The target is an SH3 domain-containing protein from Paracoccaceae, possibly represented here by a single domain. Its site spans strands and flanking helices, with aromatic and aliphatic side chains alongside several acidic ones.

Target sequence: MSASAVMAEVTTPQPGTQERGDILDAVRVMVGYDLGGPIEFTGVGLQIENGFGFVQATATRPGGLAINIDETPLVLRDGISPDFIDGTSVQAFITQAGGDWYVHAYAVGATDVWWIGDPYCTDYAAFLPEQAC

Starting antibody Fv: VH: DVQLQESGPSLVKPSQTLSLTCSVTGDSITSQLWSWIRKFPGNRLEYMGYVLKSGKAKYNPSLKSRISITRDTSKNQYYLDLNSVTTEDTATYYCANFFGVYWGQGTLVTVSA VL: DIVLTQSPATLSVTPGNSVSLSCRASQSIKLFLHWYQQKSHESPRLLIKYASILASGIPSRFRGRGRGTRFRLSINSVETEDFGMYFCQQLNEFPFTFGGGTKLEIK

In silico complex, binder last:
Amino acid sequence: MSASAVMAEVTTPQPGTQERGDILDAVRVMVGYDLGGPIEFTGVGLQIENGFGFVQATATRPGGLAINIDETPLVLRDGISPDFIDGTSVQAFITQAGGDWYVHAYAVGATDVWWIGDPYCTDYAAFLPEQAC
Amino acid sequence: DVQLQESGPSLVKPSQTLSLTCSVTGDSITSQLWSWIRKFPGNRLEYMGYVLKSGKAKYNPSLKSRISITRDTSKNQYYLDLNSVTTEDTATYYCANFFGVYWGQGTLVTVSA
Amino acid sequence: DIVLTQSPATLSVTPGNSVSLSCRASQSIKLFLHWYQQKSHESPRLLIKYASILASGIPSRFRGRGRGTRFRLSINSVETEDFGMYFCQQLNEFPFTFGGGTKLEIK
Repeated sequence: MSASAVMAEVTTPQPGTQERGDILDAVRVMVGYDLGGPIEFTGVGLQIENGFGFVQATATRPGGLAINIDETPLVLRDGISPDFIDGTSVQAFITQAGGDWYVHAYAVGATDVWWIGDPYCTDYAAFLPEQAC
Repeated sequence: DVQLQESGPSLVKPSQTLSLTCSVTGDSITSQLWSWIRKFPGNRLEYMGYVLKSGKAKYNPSLKSRISITRDTSKNQYYLDLNSVTTEDTATYYCANFFGVYWGQGTLVTVSA
Repeated sequence: DIVLTQSPATLSVTPGNSVSLSCRASQSIKLFLHWYQQKSHESPRLLIKYASILASGIPSRFRGRGRGTRFRLSINSVETEDFGMYFCQQLNEFPFTFGGGTKLEIK
């Protein structure tokens, strides 16, 4: 008796593909609420498996220019002290439905392991350090 | 195409358990997050809860000890059990995916003596 | 729980005219707001995701805008098929509550 030897694998959509562009666009819309536009991403880590995914990136202005946190909506609109913002790091959990990618949750400049526990450690475990869950 | 269909009784007596099934076709139940939502007379919608990818569920605190959401991956179905119902539980019950992209047709459940 | 308040409760309009519906959240939900249409005897249909993004297959006469706590749905040149209920839902914080709805009816 042989069961299928093919296991579901985490994959990384390559730069230039439609799927990668669609995912990063969905995340960019959400991150724009926090940082204002325009936004580019650098240092992109993108992993997907079976319609679930995790994005890690650094947000910049065009040309890779650093974003001045003090001038962002996080600080000016929302009153969050820059001391509680760890740069412009981005972490996002994404899920595919109806051919589109949806942002389940995200954080900008997180200073803690905001995703620990349920639902993210269980639903996105394939993308997360085993020790942290 | 993904399709959802609710099934179960249309009439339940007070103090009994309301049990519904959502049958999913066109996608694996494990590739989505799935919800139960109900619409009361008067058009008020209530999010009841959802089942996580792991099979665990989260429940609206308003229903906490009365609600159970489970699934059977081999049948590609997930279920709602609502205990100790009253006439205030009369509603149209919907299964839907987490993001509201897919909805079942809805099933009216009346709680009446 | 985050409370979503929709206004007006009922909106009467002559086909061809434009309307705007309001949804207000009791605390910031960032962009985590969906709009649904529900016609008589039908299931809800997703119109707008994340406050302003048109869902697949939805006519461009629908437009969403807003962020934080104040959101609006606009319908340019209302068609007879548009009459029915409109609901907002927040997806920022569980439980993912709905607004009380706006009924769009013929004037």

Numbering runs sequentially along each chain, without an antibody scheme. All structures and binding outcomes are computed, and none has been checked by experiment. Each mutant is compared with the template, the best design so far.

Heavy-chain L33S shortens a CDR-H1 leucine that rests against target Phe52. Our model suggests that it hinders recognition. Serine only grazes target Asp123, and heavy-chain Gln32 loses its hydrogen bond to the target's Gln96 backbone. A small polar side chain probably leaves the phenyl ring poorly covered.

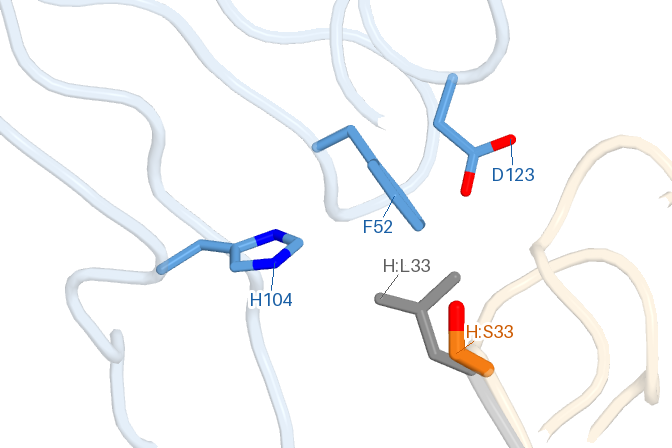
Heavy-chain L33S, with the old side chain gray, the new one orange, and target Phe52, His104 and Asp123 blue. The close-ups each come from a single predicted structure, whose polar contacts are dashed; some don't hold up in repeat predictions, and the text doesn't count them.

Light-chain Y50K replaces a CDR-L2 tyrosine that contacts target Met30, Tyr102 and Val103 and hydrogen-bonds to the backbone of that valine. According to the prediction, this mutant binds far worse than the template. No reliable pose emerges, so the lysine's contacts are unknown, but a flexible, charged chain seems ill suited to this largely nonpolar patch.

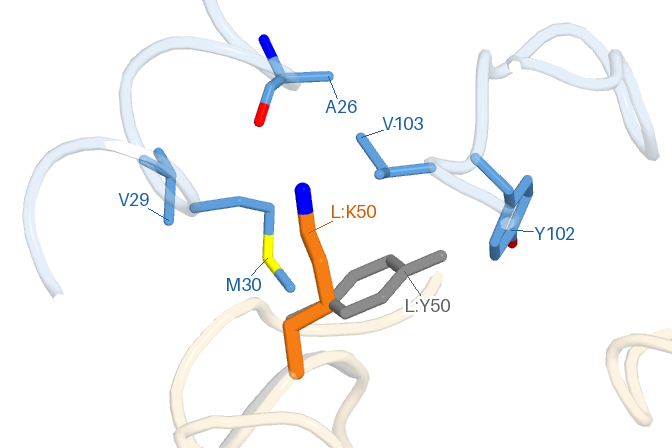
Light-chain Y50K laid onto the template's pose, with target Met30, Tyr102 and Val103.

Light-chain F32I removes a CDR-L1 ring lying against target Met30 and Tyr106. With this substitution made, the template is expected to remain the better binder. Isoleucine keeps the methionine contact but loses the tyrosine, suggesting that the ring's reach matters.

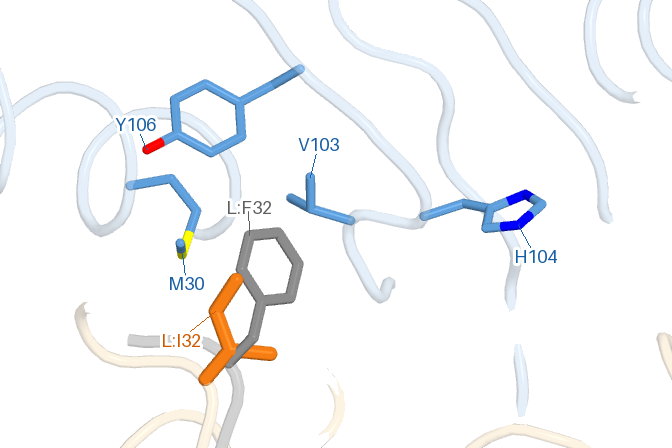
Light-chain F32I beside target Met30 and Tyr106.

Heavy-chain L52P changes a CDR-H2 leucine that touches target Pro119 and Asp123. Applied to the template, it favors predicted binding and is carried forward. Proline itself only brushes target Asp123, but neighboring heavy-chain Lys53 gains a salt bridge to target Glu49. Proline's restricted backbone may set the loop in a shape that brings these charges together.

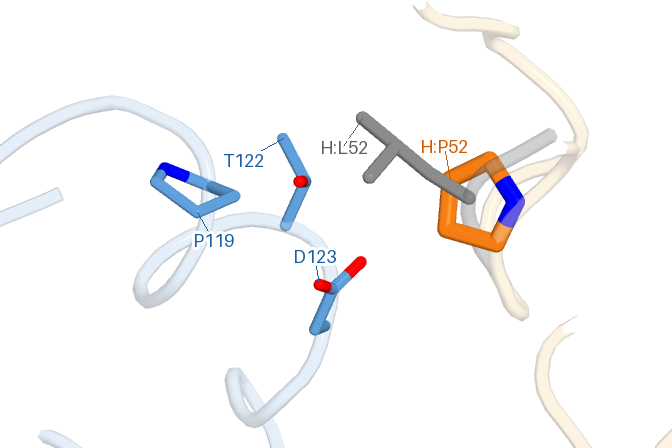
Heavy-chain L52P with target Pro119, Thr122 and Asp123.

Heavy-chain F99Y adds a hydroxyl to a CDR-H3 ring seated against target Thr95, Tyr102 and His104. With it present, the modelled grip stays about the same, and the template stands. Tyrosine hydrogen-bonds to target Thr95 and His104 but no longer packs against the histidine. Heavy-chain Thr30 also loses its backbone hydrogen bond to target Asn50, and heavy-chain Tyr102 its contact with target Ala97, so gains and losses may cancel.

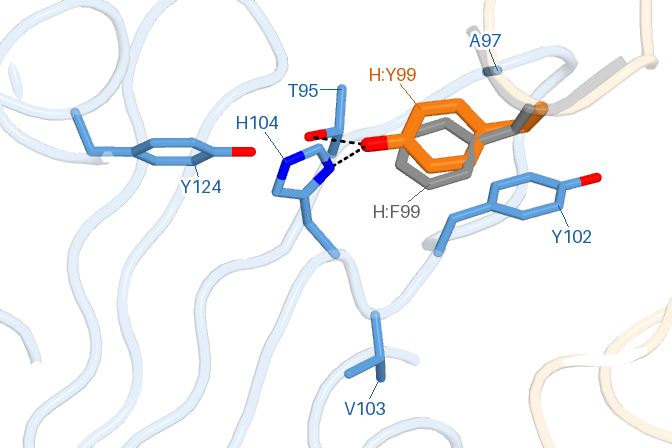
Heavy-chain F99Y among target Thr95, Tyr102 and His104.

Light-chain F32M puts a flexible chain in place of the ring spanning target Met30 and Tyr106. It renders the antibody a far weaker binder in the model. Methionine merely skims target Met30 and Val103, and light-chain Leu31 also loses contact with target Met30. The rigid ring probably supports the packing around it.

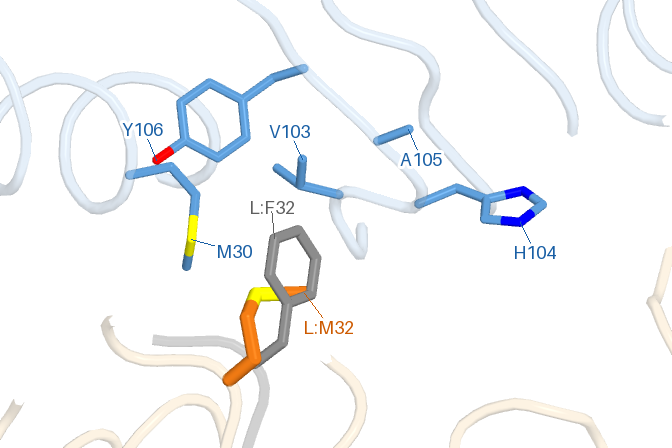
Light-chain F32M near target Met30, Val103 and Tyr106.

Heavy-chain S54R enlarges a CDR-H2 serine in marginal contact with target Thr122. Our model suggests that recognition is essentially unaffected, so serine stays. Arginine hydrogen-bonds to the target's Thr122 backbone and, through its own backbone, to target Asp123, while light-chain Ser56 gains a bond to target Asp100. These bonds may only repay the cost of displacing water and ordering a long side chain.

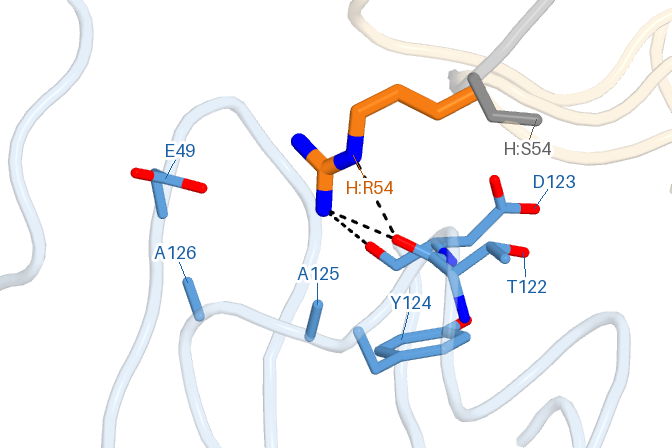
Heavy-chain S54R with target Thr122 and Asp123.

Heavy-chain K53R exchanges the CDR-H2 lysine that pairs with target Glu49 and leans on target Phe52. The mutant is predicted to bind better than the template and takes its place. Arginine keeps both interactions and also packs against target Asp123, with hydrogen bonds involving each residue's backbone. Its broad guanidinium group probably allows extra bonding while preserving the charge that suits this acidic patch.

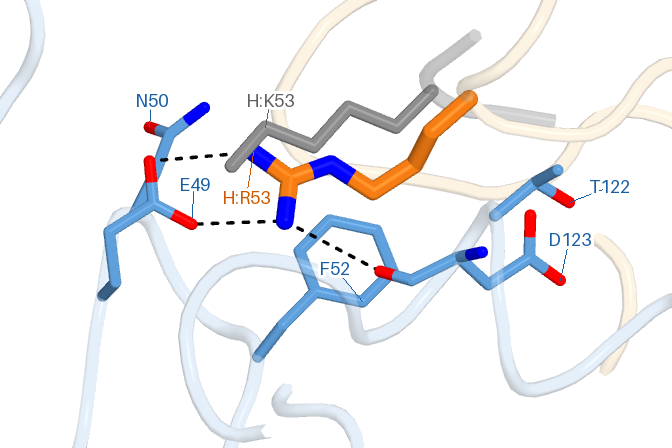
Heavy-chain K53R with target Glu49, Phe52 and Asp123.

Heavy-chain L33K introduces a charge where leucine covers target Phe52. If it goes ahead, the template is predicted to be much the better binder. The model cannot place this mutant with confidence. Despite the acidic residues nearby, burying a charge at this hydrophobic contact is plausibly costly.

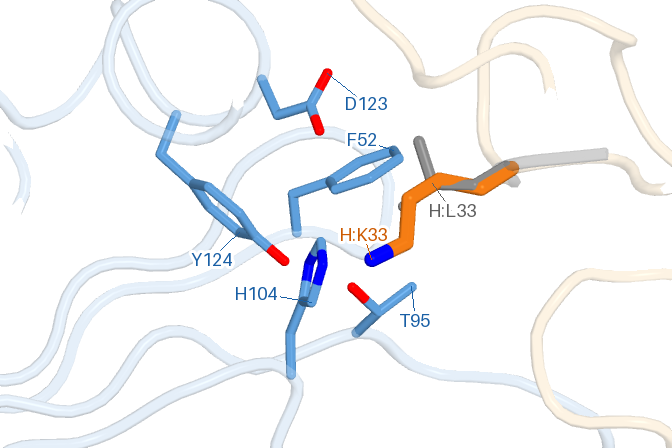
Heavy-chain L33K laid onto the template's pose, with target Phe52, His104 and Asp123.

Light-chain L31V trims a CDR-L1 leucine lying across the target's helical Val29, Met30 and Tyr33. Applied to the template, it disfavors computed binding. Valine touches the same residues, so local contacts do not explain the result. Elsewhere, heavy-chain Arg53 loses its salt bridge to target Glu49, and heavy-chain Thr30 its backbone bond to target Asn50. These losses may outweigh the gains, which include a salt bridge from heavy-chain Lys56 to target Asp118.

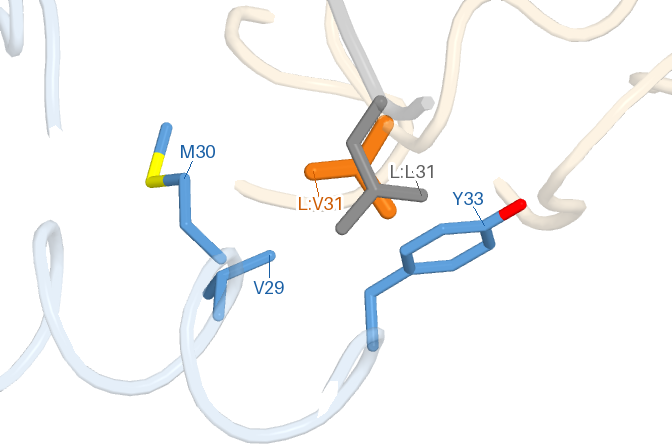
Light-chain L31V against target Val29, Met30 and Tyr33.

Heavy-chain F98Y adds a hydroxyl to a CDR-H3 phenylalanine that meets target His104. With tyrosine there, the predicted hold is about unchanged, and phenylalanine is retained. The ring still contacts the histidine and now hydrogen-bonds to it, perhaps gaining little over bonds to water.

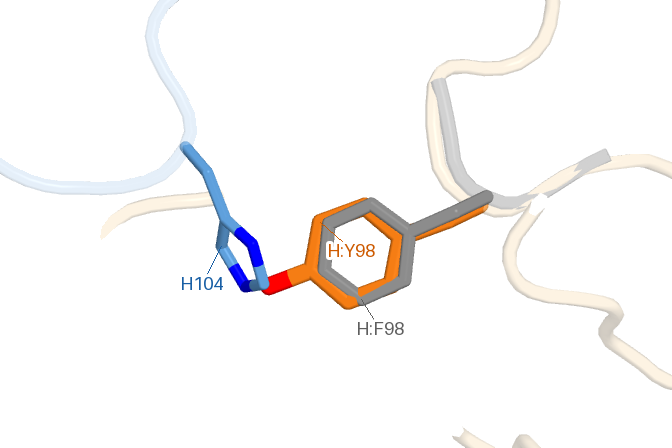
Heavy-chain F98Y beside target His104.

Light-chain F32L swaps the ring on target Met30 and Tyr106 for a branched aliphatic group. This makes predicted binding far weaker. Leucine retains only the methionine contact, and light-chain Tyr50 loses its packing against target Val103. As with isoleucine and methionine, hydrophobicity alone seems unable to replace the ring's shape.

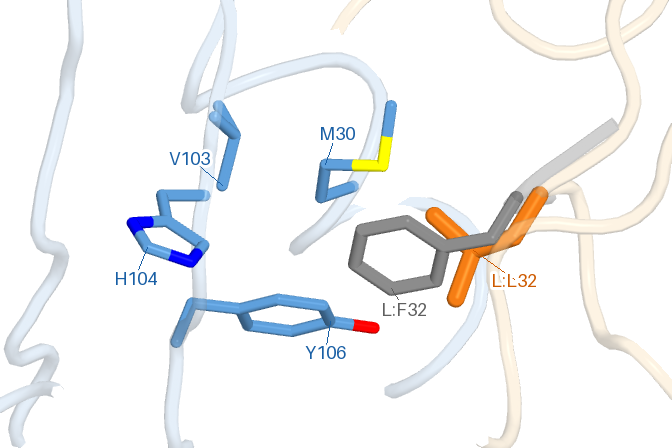
Light-chain F32L with target Met30, Val103 and Tyr106.

Heavy-chain L33A cuts the leucine on target Phe52 down to a methyl group. The model indicates poorer recognition. Alanine scarcely reaches target Phe52 or Asp123. Heavy-chain Pro52 and Ser54 gain contacts with target Thr122, as does light-chain Lys30 with target Tyr106, but these apparently cannot offset the lost cover.

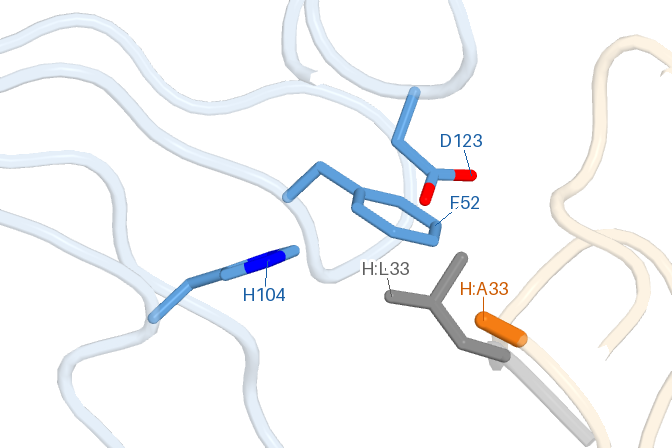
Heavy-chain L33A near target Phe52 and Asp123.

Light-chain S56N alters a CDR-L2 serine just within reach of target Asp100. According to the prediction, the mutant binds much like the template, which is kept. Asparagine hydrogen-bonds to the target's Gly98 backbone, a contact probably too peripheral to add much.

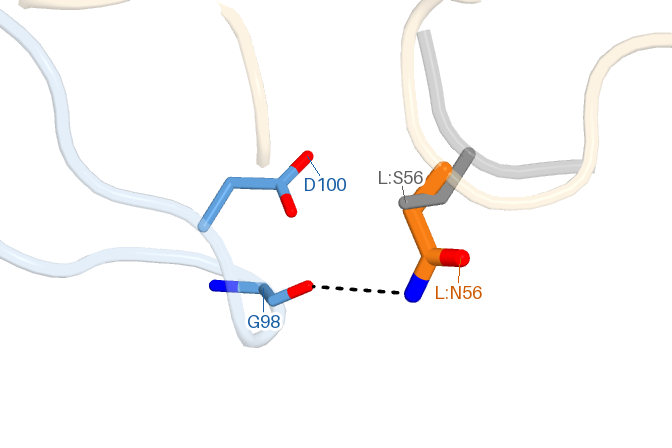
Light-chain S56N with target Gly98 and Asp100.

Heavy-chain L33Y places an aromatic ring where leucine meets target Phe52. With this substitution made, the template is expected to be the stronger binder. Tyrosine contacts target Phe52, His104 and Asp123 and hydrogen-bonds to the aspartate, as does the heavy-chain Ser54 backbone. However, heavy-chain Thr30 loses its bonds to target Asn50, and heavy-chain Arg53 its salt bridge to target Glu49. The added bulk may displace these neighbors.

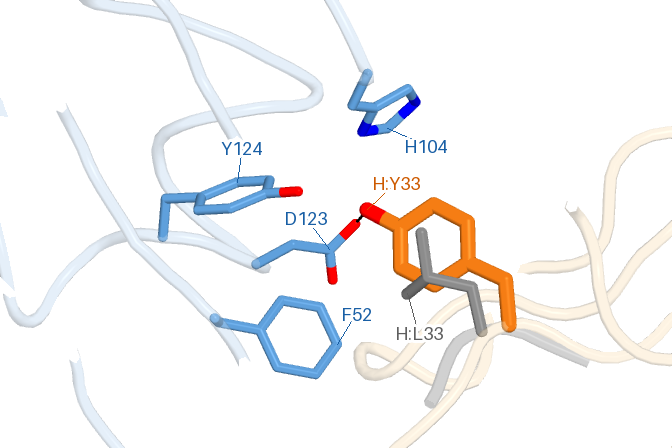
Heavy-chain L33Y among target Phe52, His104 and Asp123.

The best design overall carries heavy-chain L52P+K53R. Its interface is modelled with confidence, and it is predicted to bind far better than the starting antibody.

Final sequence: VH: DVQLQESGPSLVKPSQTLSLTCSVTGDSITSQLWSWIRKFPGNRLEYMGYVPRSGKAKYNPSLKSRISITRDTSKNQYYLDLNSVTTEDTATYYCANFFGVYWGQGTLVTVSA VL: DIVLTQSPATLSVTPGNSVSLSCRASQSIKLFLHWYQQKSHESPRLLIKYASILASGIPSRFRGRGRGTRFRLSINSVETEDFGMYFCQQLNEFPFTFGGGTKLEIK

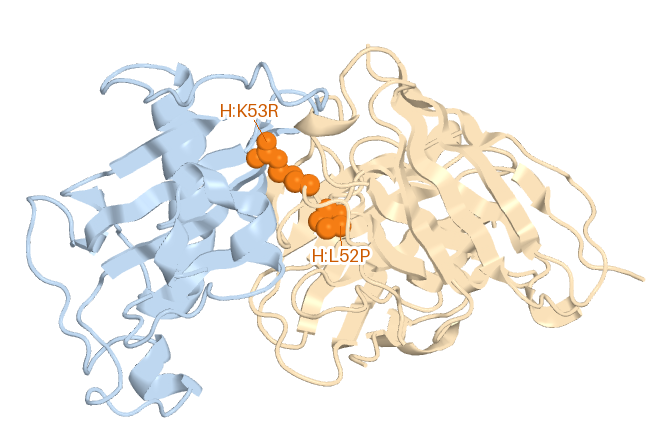
The final complex, with the target pale blue, the binder pale orange and the heavy-chain L52P+K53R side chains as orange spheres.

Against this target, the predictions favor arginine at heavy-chain 53, engaging target Glu49, Phe52 and Asp123, with a proline before it that may position it. They favor a medium-sized hydrophobic residue at heavy-chain 33, where leucine beats the smaller, charged and aromatic alternatives tried. They also prefer light-chain Leu31 over valine on the target helix, and the aromatic rings of light-chain Phe32 and Tyr50, which link target Met30 to the strands. Heavy-chain 98 and 99 each accept phenylalanine or tyrosine near target His104.

The models argue against removing those light-chain rings, putting lysine at heavy-chain 33 or light-chain 50, or disturbing the bonds to target Glu49 and Asn50. Extra hydrogen bonds alone, as at heavy-chain 54 and light-chain 56, bring no clear predicted gain.